Editing a nanobody against actinorhodin polyketide dimerase

The starting design is a nanobody that rests its three binding loops, along with part of its framework, against actinorhodin polyketide dimerase from Streptomyces coelicolor. All structures and binding changes here come from a computer model's assessment of each variant, not from measurement.

The target sequence is: MAADQGMLRDAMARVPAGVALVTAHDRGGVPHGFTASSFVSVSMEPPLALVCLARTANSFPVFDSCGEFAVSVLREDHTDLAMRFARKSADKFAGGEFVRTARGATVLDGAVAVVECTVHERYPAGDHIILLGEVQSVHVEEKGVPAVYVDRRFAALCSAAGACPSATGRGVPAHAG

The starting nanobody is: EVQLVESGGGVVQPGGSLRLSCAASGFTFSDHYMSWVRQAPGKGPEWVSSISDSGGSTLYADSVKGRFTISRDNSKNTLYLQMNSLRPEDTALYYCARDFLEGSEGGFDYSSQGTLVTVSS

Residues are numbered sequentially along each chain, not by an antibody scheme. In the binder's first loop, CDR1, Asp31 forms a salt bridge with target Arg153, while Tyr33 hydrogen-bonds to target Thr79 and Asp80. In CDR2, Ser50 and Ser57 hydrogen-bond to target Arg87 and Asp80, respectively. In CDR3, Asp99 pairs with target Arg87, and Leu101 nestles among target Val19, Thr35, Met83, Tyr149 and Phe154. Each design is made from the running best, initially this nanobody, and compared with it.

The first design changes phenylalanine 100 to glutamine and glutamate 105 to tyrosine, both in CDR3. Phe100 lies against target Arg152, while Glu105 touches target Ala57 and makes a backbone hydrogen bond to target Arg87. Predicted binding is reduced, and both edits are dropped. The modelled placement is too uncertain to reveal new contacts, and neither edit can be blamed alone.

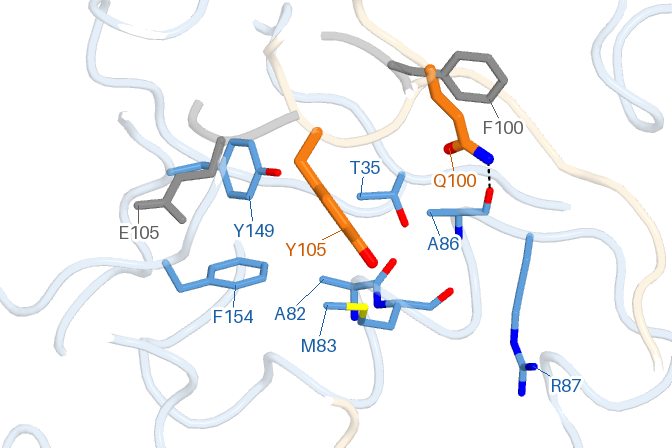
Phenylalanine 100 to glutamine and glutamate 105 to tyrosine, with the old binder laid onto the new pose, old side chains in gray, new ones in orange, and target residues including Met83, Arg87 and Tyr149 in blue. Here and below, any dashes link polar atoms that lie close in one sampled model; a bond that most other predictions lack is treated as absent in the text.

The next design changes only phenylalanine 100 to asparagine, removing the ring that rests on target Arg152. The modelled interaction gets much stronger, and this becomes the running best. Asn100 merely grazes target Arg9, Tyr149 and Arg152, but binder Glu105 gains a salt bridge with target Lys92, and binder Trp47 reaches target Lys88. A smaller residue may let this version of the loop settle differently, though its own contacts do not explain so large a gain.

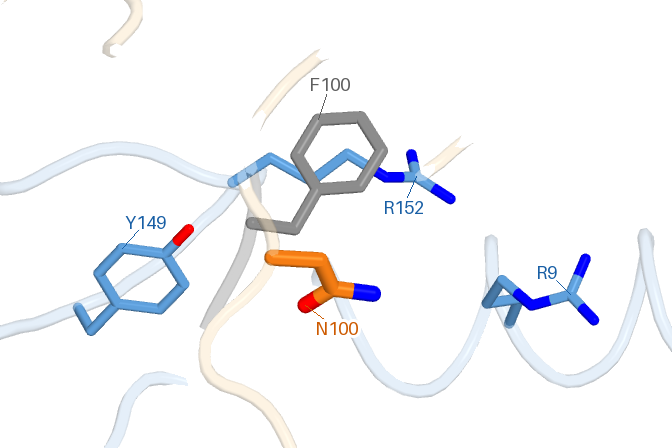
Phenylalanine 100 to asparagine, with target Arg9, Tyr149 and Arg152.

Further along CDR3, glutamate 102 to phenylalanine replaces an acid that touches target Ala13. The design underperforms in silico and is set aside. The ring contacts target Val19, Thr35, Ala36, Ser37 and Tyr149, but binder Tyr33 loses its hold on target Thr79 and Phe154. Making room for the ring may disturb packing elsewhere.

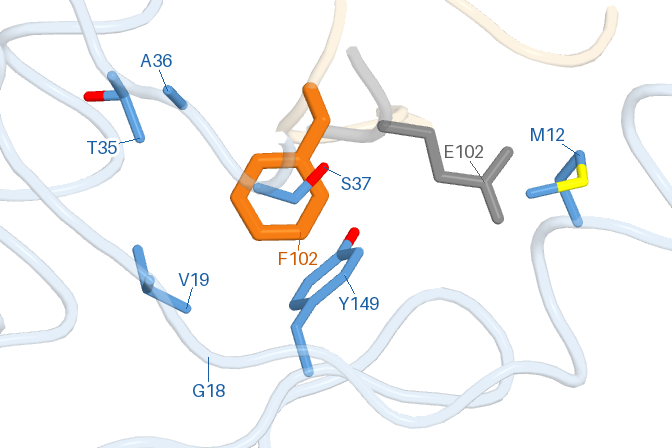
Glutamate 102 to phenylalanine, with target Val19, Thr35, Ser37 and Tyr149.

Glutamate 105 to glutamine neutralizes a side chain that now pairs with target Lys92 and lies against target Phe34, Ala57 and Ala86. The edit is predicted to be severely damaging, so Glu105 stays. No reliable pose emerges. Losing the salt bridge is a tempting explanation, but the cause cannot be read from so uncertain a structure.

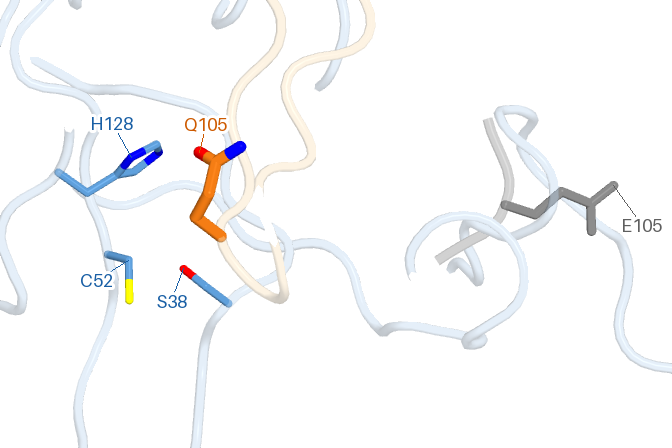
Glutamate 105 to glutamine, with the old binder overlaid on the new pose beside target Ser38, Cys52 and His128.

Another design combines glutamate 102 to arginine with aspartate 109 to glutamate. Glu102 touches target Ala13, and Asp109, near the end of CDR3, forms a salt bridge with target Arg152. The modelled interaction gets weaker, and the pair is discarded. Arg102 hydrogen-bonds to the backbone of target Met12 and Val15, and Glu109 keeps the bridge. However, binder His32 loses its bond to the backbone of target Arg152, perhaps because the longer acid nudges that arginine.

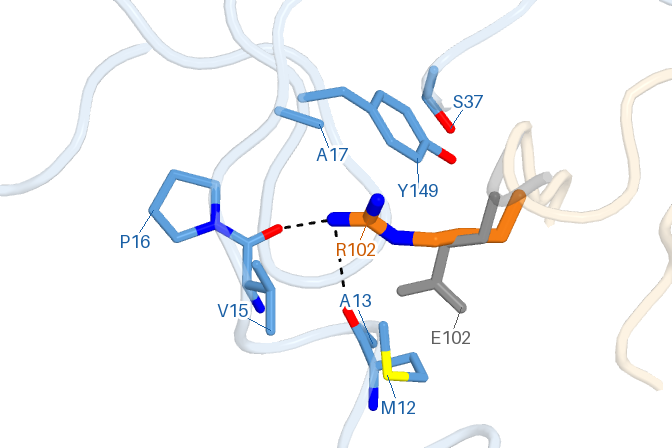
Glutamate 102 to arginine, with target Met12, Ala13 and Val15.

Glutamate 102 to arginine is next paired with glycine 106 to aspartate. Glu102 again starts against target Ala13, while Gly106 shares a backbone hydrogen bond with target Ala86. Predicted binding is improved, and both edits enter the running best. Arg102 bonds to the backbone of target Met12 and Val15 and leans on target Tyr149. Asp106 keeps the backbone bond, pairs with target Arg87 and touches target Lys88. Arginine suits exposed backbone carbonyls, and an acid suits this basic loop, so either edit could contribute.

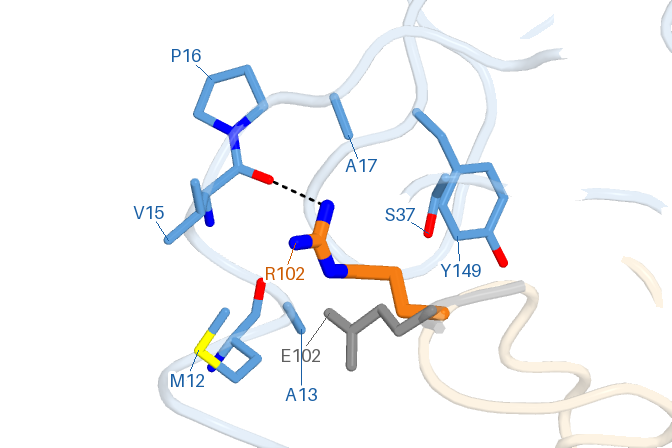
Glutamate 102 to arginine, with target Met12, Val15 and Tyr149.

Asparagine 100 to phenylalanine then restores the original ring where Asn100 now rests on target Arg152. Predicted binding is essentially unchanged, and Asn100 stays. The ring touches target Arg9, Ala13 and Arg152, while binder Arg102 loses its bonds to target Met12 and Val15. The earlier advantage of asparagine apparently depends on the surrounding loop.

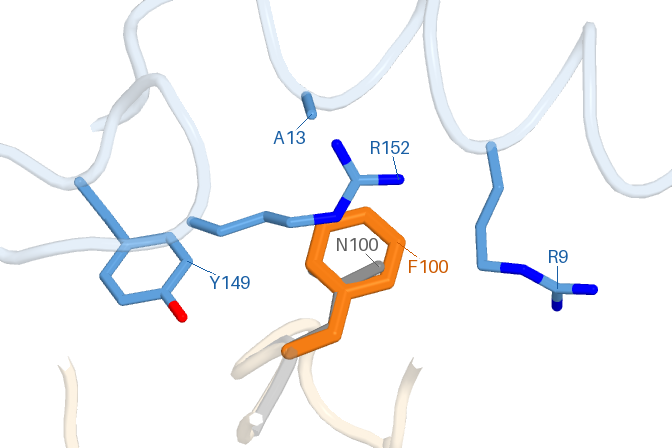
Asparagine 100 to phenylalanine, with target Arg9, Ala13 and Arg152.

Aspartate 31 to glutamate and aspartate 109 to glutamate lengthen the acids paired with target Arg153 and Arg152, respectively. The combination is predicted to be tolerated, without a gain, and is not kept. Both salt bridges survive, probably because flexible arginines can accommodate the extra length in this setting.

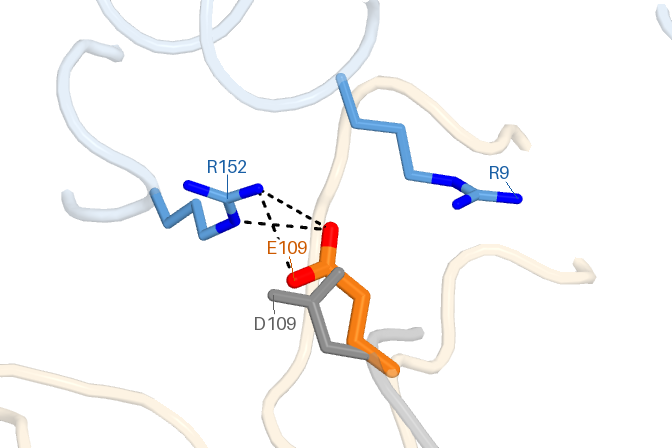
Aspartate 109 to glutamate, with target Arg9 and Arg152.

In CDR1, histidine 32 to glutamine replaces a ring that lies against target Arg152 and hydrogen-bonds to its backbone. The edit is expected to hurt slightly and is dropped. Gln32 keeps the contact but lacks the bond, suggesting that the rigid ring positions its polar group better.

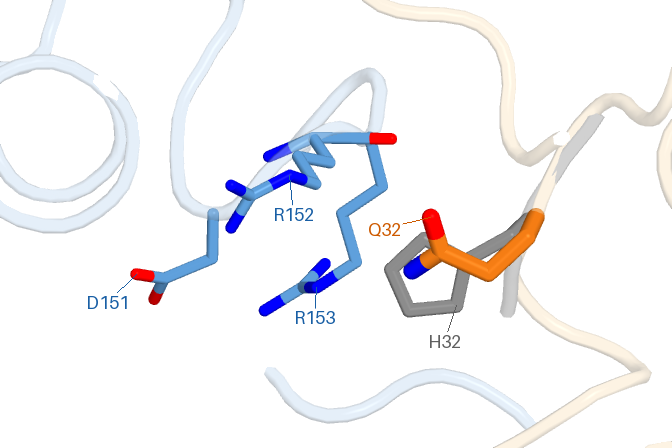
Histidine 32 to glutamine, with target Asp151, Arg152 and Arg153.

At the edge of CDR2, leucine 59 to glutamate puts a charge where a nonpolar side chain meets target Arg84. Predicted binding is reduced, so leucine remains. Glu59 forms a salt bridge with that arginine but also approaches target Asp91. Repulsion there, plus the cost of stripping water from a charge, may outweigh the new pairing.

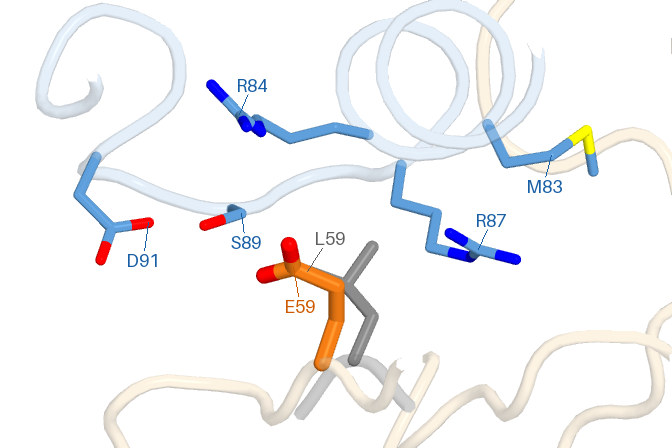
Leucine 59 to glutamate, with target Met83, Arg84 and Asp91.

Serine 57 to threonine comes together with aspartate 106 to glutamate. Ser57 bonds to target Asp80, and Asp106 engages target Ala86, Arg87 and Lys88. The design performs about equally in silico and is not adopted. Thr57 preserves its hydrogen bond, while Glu106 moves the salt bridge from target Arg87 to Lys88, plausibly an even trade.

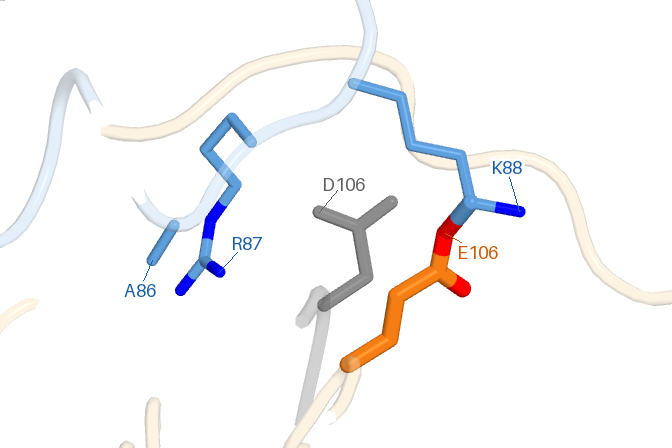
Aspartate 106 to glutamate, with target Ala86, Arg87 and Lys88.

The following design changes aspartate 53 to serine and aspartate 106 to glycine. Asp53, in CDR2, has no consistent partner, whereas Asp106 pairs with target Arg87 and contacts both its neighbors. Predicted binding is about the same, and the running best stands. Ser53 also finds no regular partner, and Gly106 keeps only the backbone bond to target Ala86. The acid at 106 thus seems dispensable, hinting that binder Arg102 mattered more when the two arrived together.

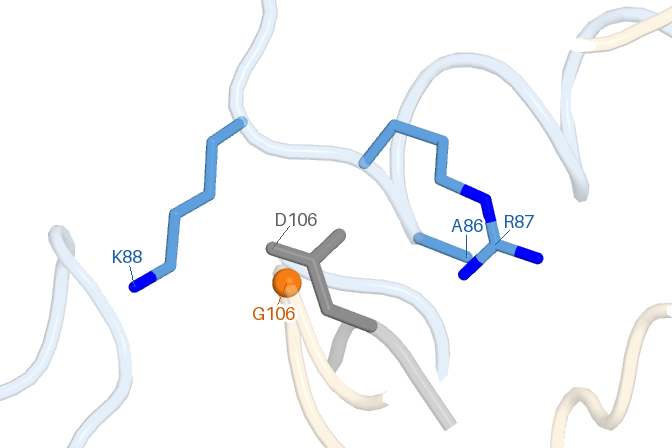
Aspartate 106 to glycine, with target Ala86, Arg87 and Lys88.

Tyrosine 33 to isoleucine removes a CDR1 ring that bonds to target Thr79 and Asp80 and covers target Met83 and Phe154. The modelled interaction holds roughly steady, and Tyr33 is retained. Ile33 gives up the hydrogen bonds but keeps both nonpolar contacts, which may be this position's main contribution.

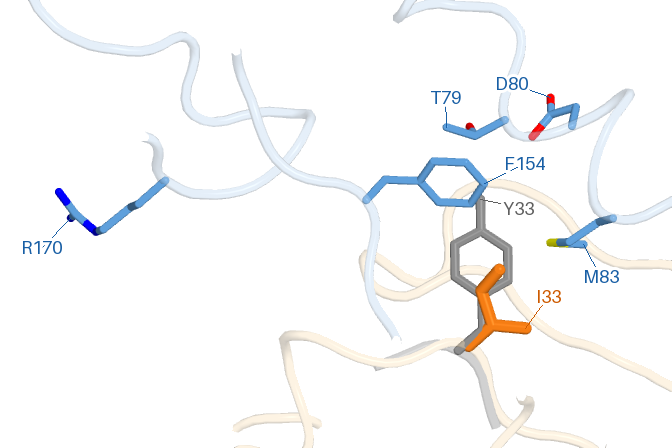
Tyrosine 33 to isoleucine, with target Thr79, Asp80, Met83 and Phe154.

Glutamate 105 to methionine replaces the acid that touches target Ala57 and Ala86 and pairs with target Lys92. The edit is predicted to be roughly neutral and is not carried forward. The binder adopts a different pose, with Met105 against target Ala82, Met83, Tyr149 and Phe154. Nonpolar packing may compensate for the lost bridge, so a similar outcome need not mean a similar interface.

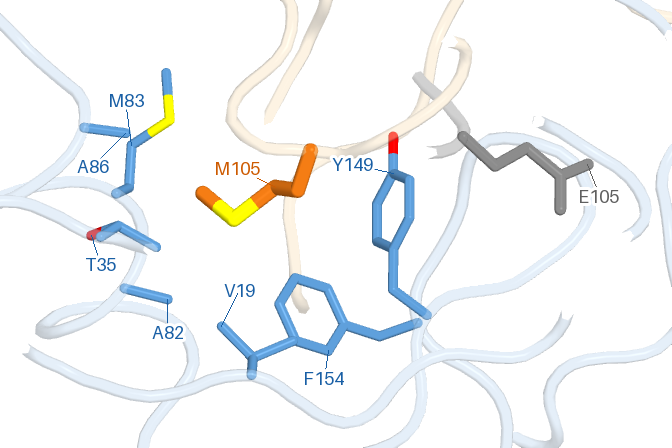
Glutamate 105 to methionine, with the old binder overlaid on the new pose beside target Ala82, Met83, Tyr149 and Phe154.

Two more CDR3 edits are aspartate 99 to alanine and glycine 103 to glutamine. Asp99 touches target Met83 and pairs with target Arg87, while the Gly103 backbone bonds to target His128. This design underperforms in silico and is discarded. Ala99 still meets target Met83 and adds a backbone bond to target Tyr149, but has no salt bridge. Gln103 loses its bond and only brushes target Arg9. Either the missing charge or the loss of glycine's flexibility could be responsible.

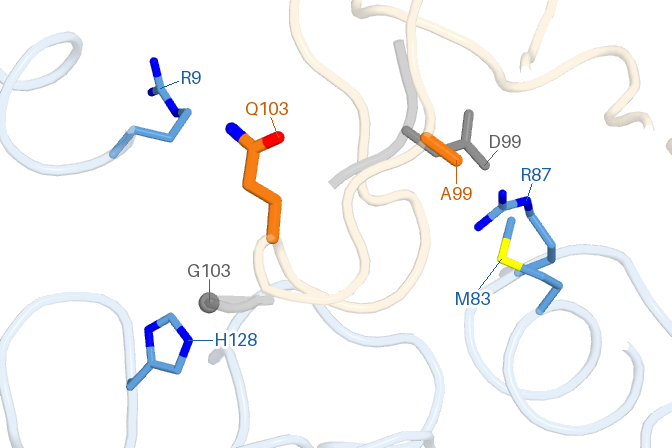
Aspartate 99 to alanine and glycine 103 to glutamine, with target Arg9, Met83, Arg87 and His128.

Aspartate 31 to methionine takes away the CDR1 charge paired with target Arg153. Predicted binding is effectively unchanged, and the edit is left behind. Met31 still lies along the arginine, suggesting that the salt bridge adds little beyond the contact itself.

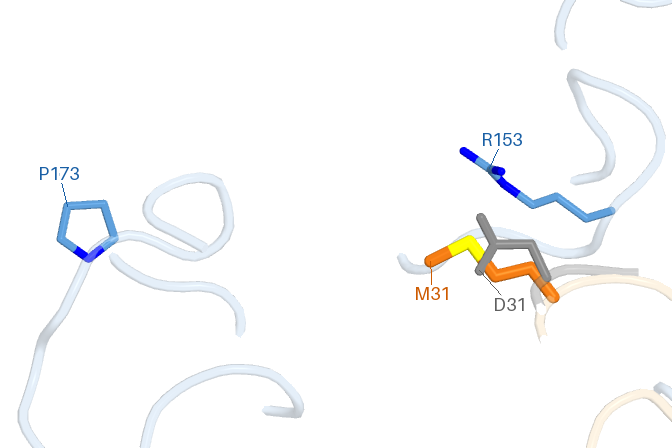
Aspartate 31 to methionine, with target Arg153 and Pro173.

Aspartate 31 to glutamate is then combined with arginine 102 to serine. Asp31 pairs with target Arg153, while Arg102 bonds to the backbone of target Met12 and Val15 and touches target Tyr149. The design slightly outperforms the running best in silico and replaces it. Glu31 keeps the bridge, and Ser102 only skims target Met12, Ala13, Ser37 and Tyr149. Binder Leu101 gains a backbone bond to target Ser37, while binder Glu105 leaves target Lys92 and nears target Asp127. The small serine may let the loop reseat, although neither edit is tested alone.

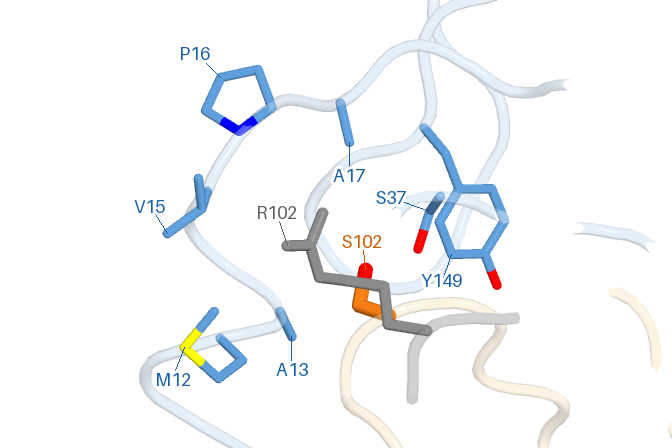
Arginine 102 to serine, with target Met12, Ala13, Ser37 and Tyr149.

Asparagine 100 to phenylalanine and aspartate 109 to glutamate together enlarge two residues that contact target Arg152, the latter through a salt bridge. The modelled interaction gets much weaker, and neither is kept. Phe100 touches target Ala13 and Arg152, and Glu109 retains the bridge but approaches the like charge of target Asp10. The pose shifts, costing binder Ser50 its bond to target Arg87 and binder Leu101 its contacts with target Ser37 and Met83. Each edit has appeared in a tolerated design, so the trouble may lie in combining them or in the altered loop around them.

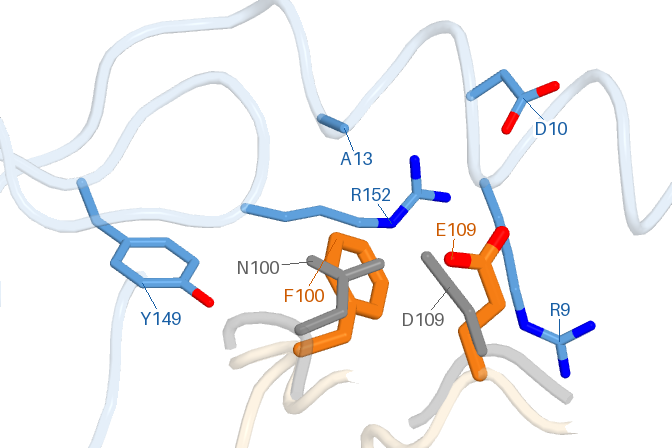
Asparagine 100 to phenylalanine and aspartate 109 to glutamate, with target Asp10, Ala13 and Arg152.

At the base of CDR3, arginine 98 to glutamine neutralizes a residue that lies against the similarly charged target Arg152. The edit is expected to hurt, so Arg98 stays. Gln98 keeps the contact without the repulsion, but binder Leu101 loses its bond to target Ser37 as the loop's contacts rearrange. The arginine may help shape CDR3, a role that could outweigh the apparent charge conflict.

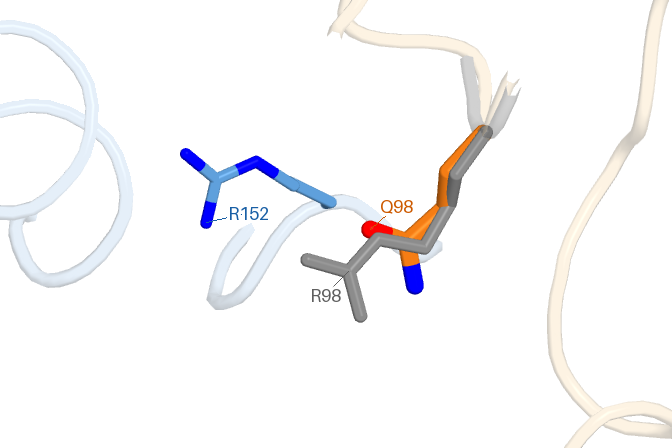
Arginine 98 to glutamine, with target Arg152.

The best design overall carries aspartate 31 to glutamate, phenylalanine 100 to asparagine, glutamate 102 to serine and glycine 106 to aspartate. Its predicted binding is greatly improved over the start, and its interface is modelled with confidence.

Its sequence is: EVQLVESGGGVVQPGGSLRLSCAASGFTFSEHYMSWVRQAPGKGPEWVSSISDSGGSTLYADSVKGRFTISRDNSKNTLYLQMNSLRPEDTALYYCARDNLSGSEDGFDYSSQGTLVTVSS

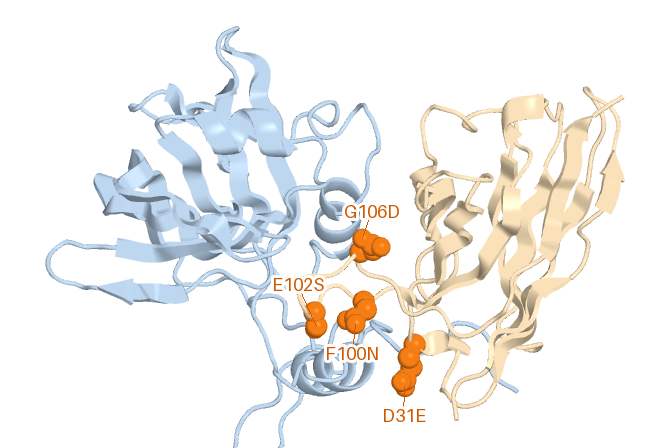
The whole final complex, with the target in pale blue, the binder in pale orange and the side chains that differ from the start as orange spheres.

Against this target, the predictions favor a binder that covers the nonpolar patch at target Met83, Tyr149 and Phe154 and gives polar partners to target Arg87 and Arg152. Binder Leu101, never itself edited, covers the patch with help from position 33, where tyrosine or isoleucine serves. Binder Ser50, Asp99 and Phe108 surround target Arg87, while binder His32, Arg98 and Asp109 meet target Arg152. Histidine at 32 and arginine at 98 are both preferred to glutamine, the former only slightly.

Elsewhere on the binder, the predictions favor asparagine at 100, depending on its neighbors, serine or arginine at 102, and leucine at 59. Positions 31, 53, 57 and 106 appear more permissive. They disfavor phenylalanine at 102, glutamate at 59, glutamine at 105, alanine at 99 together with glutamine at 103, and phenylalanine at 100 together with glutamate at 109. An added contact or salt bridge is no guarantee of stronger predicted binding, so each should be weighed against what the rest of the interface gives up.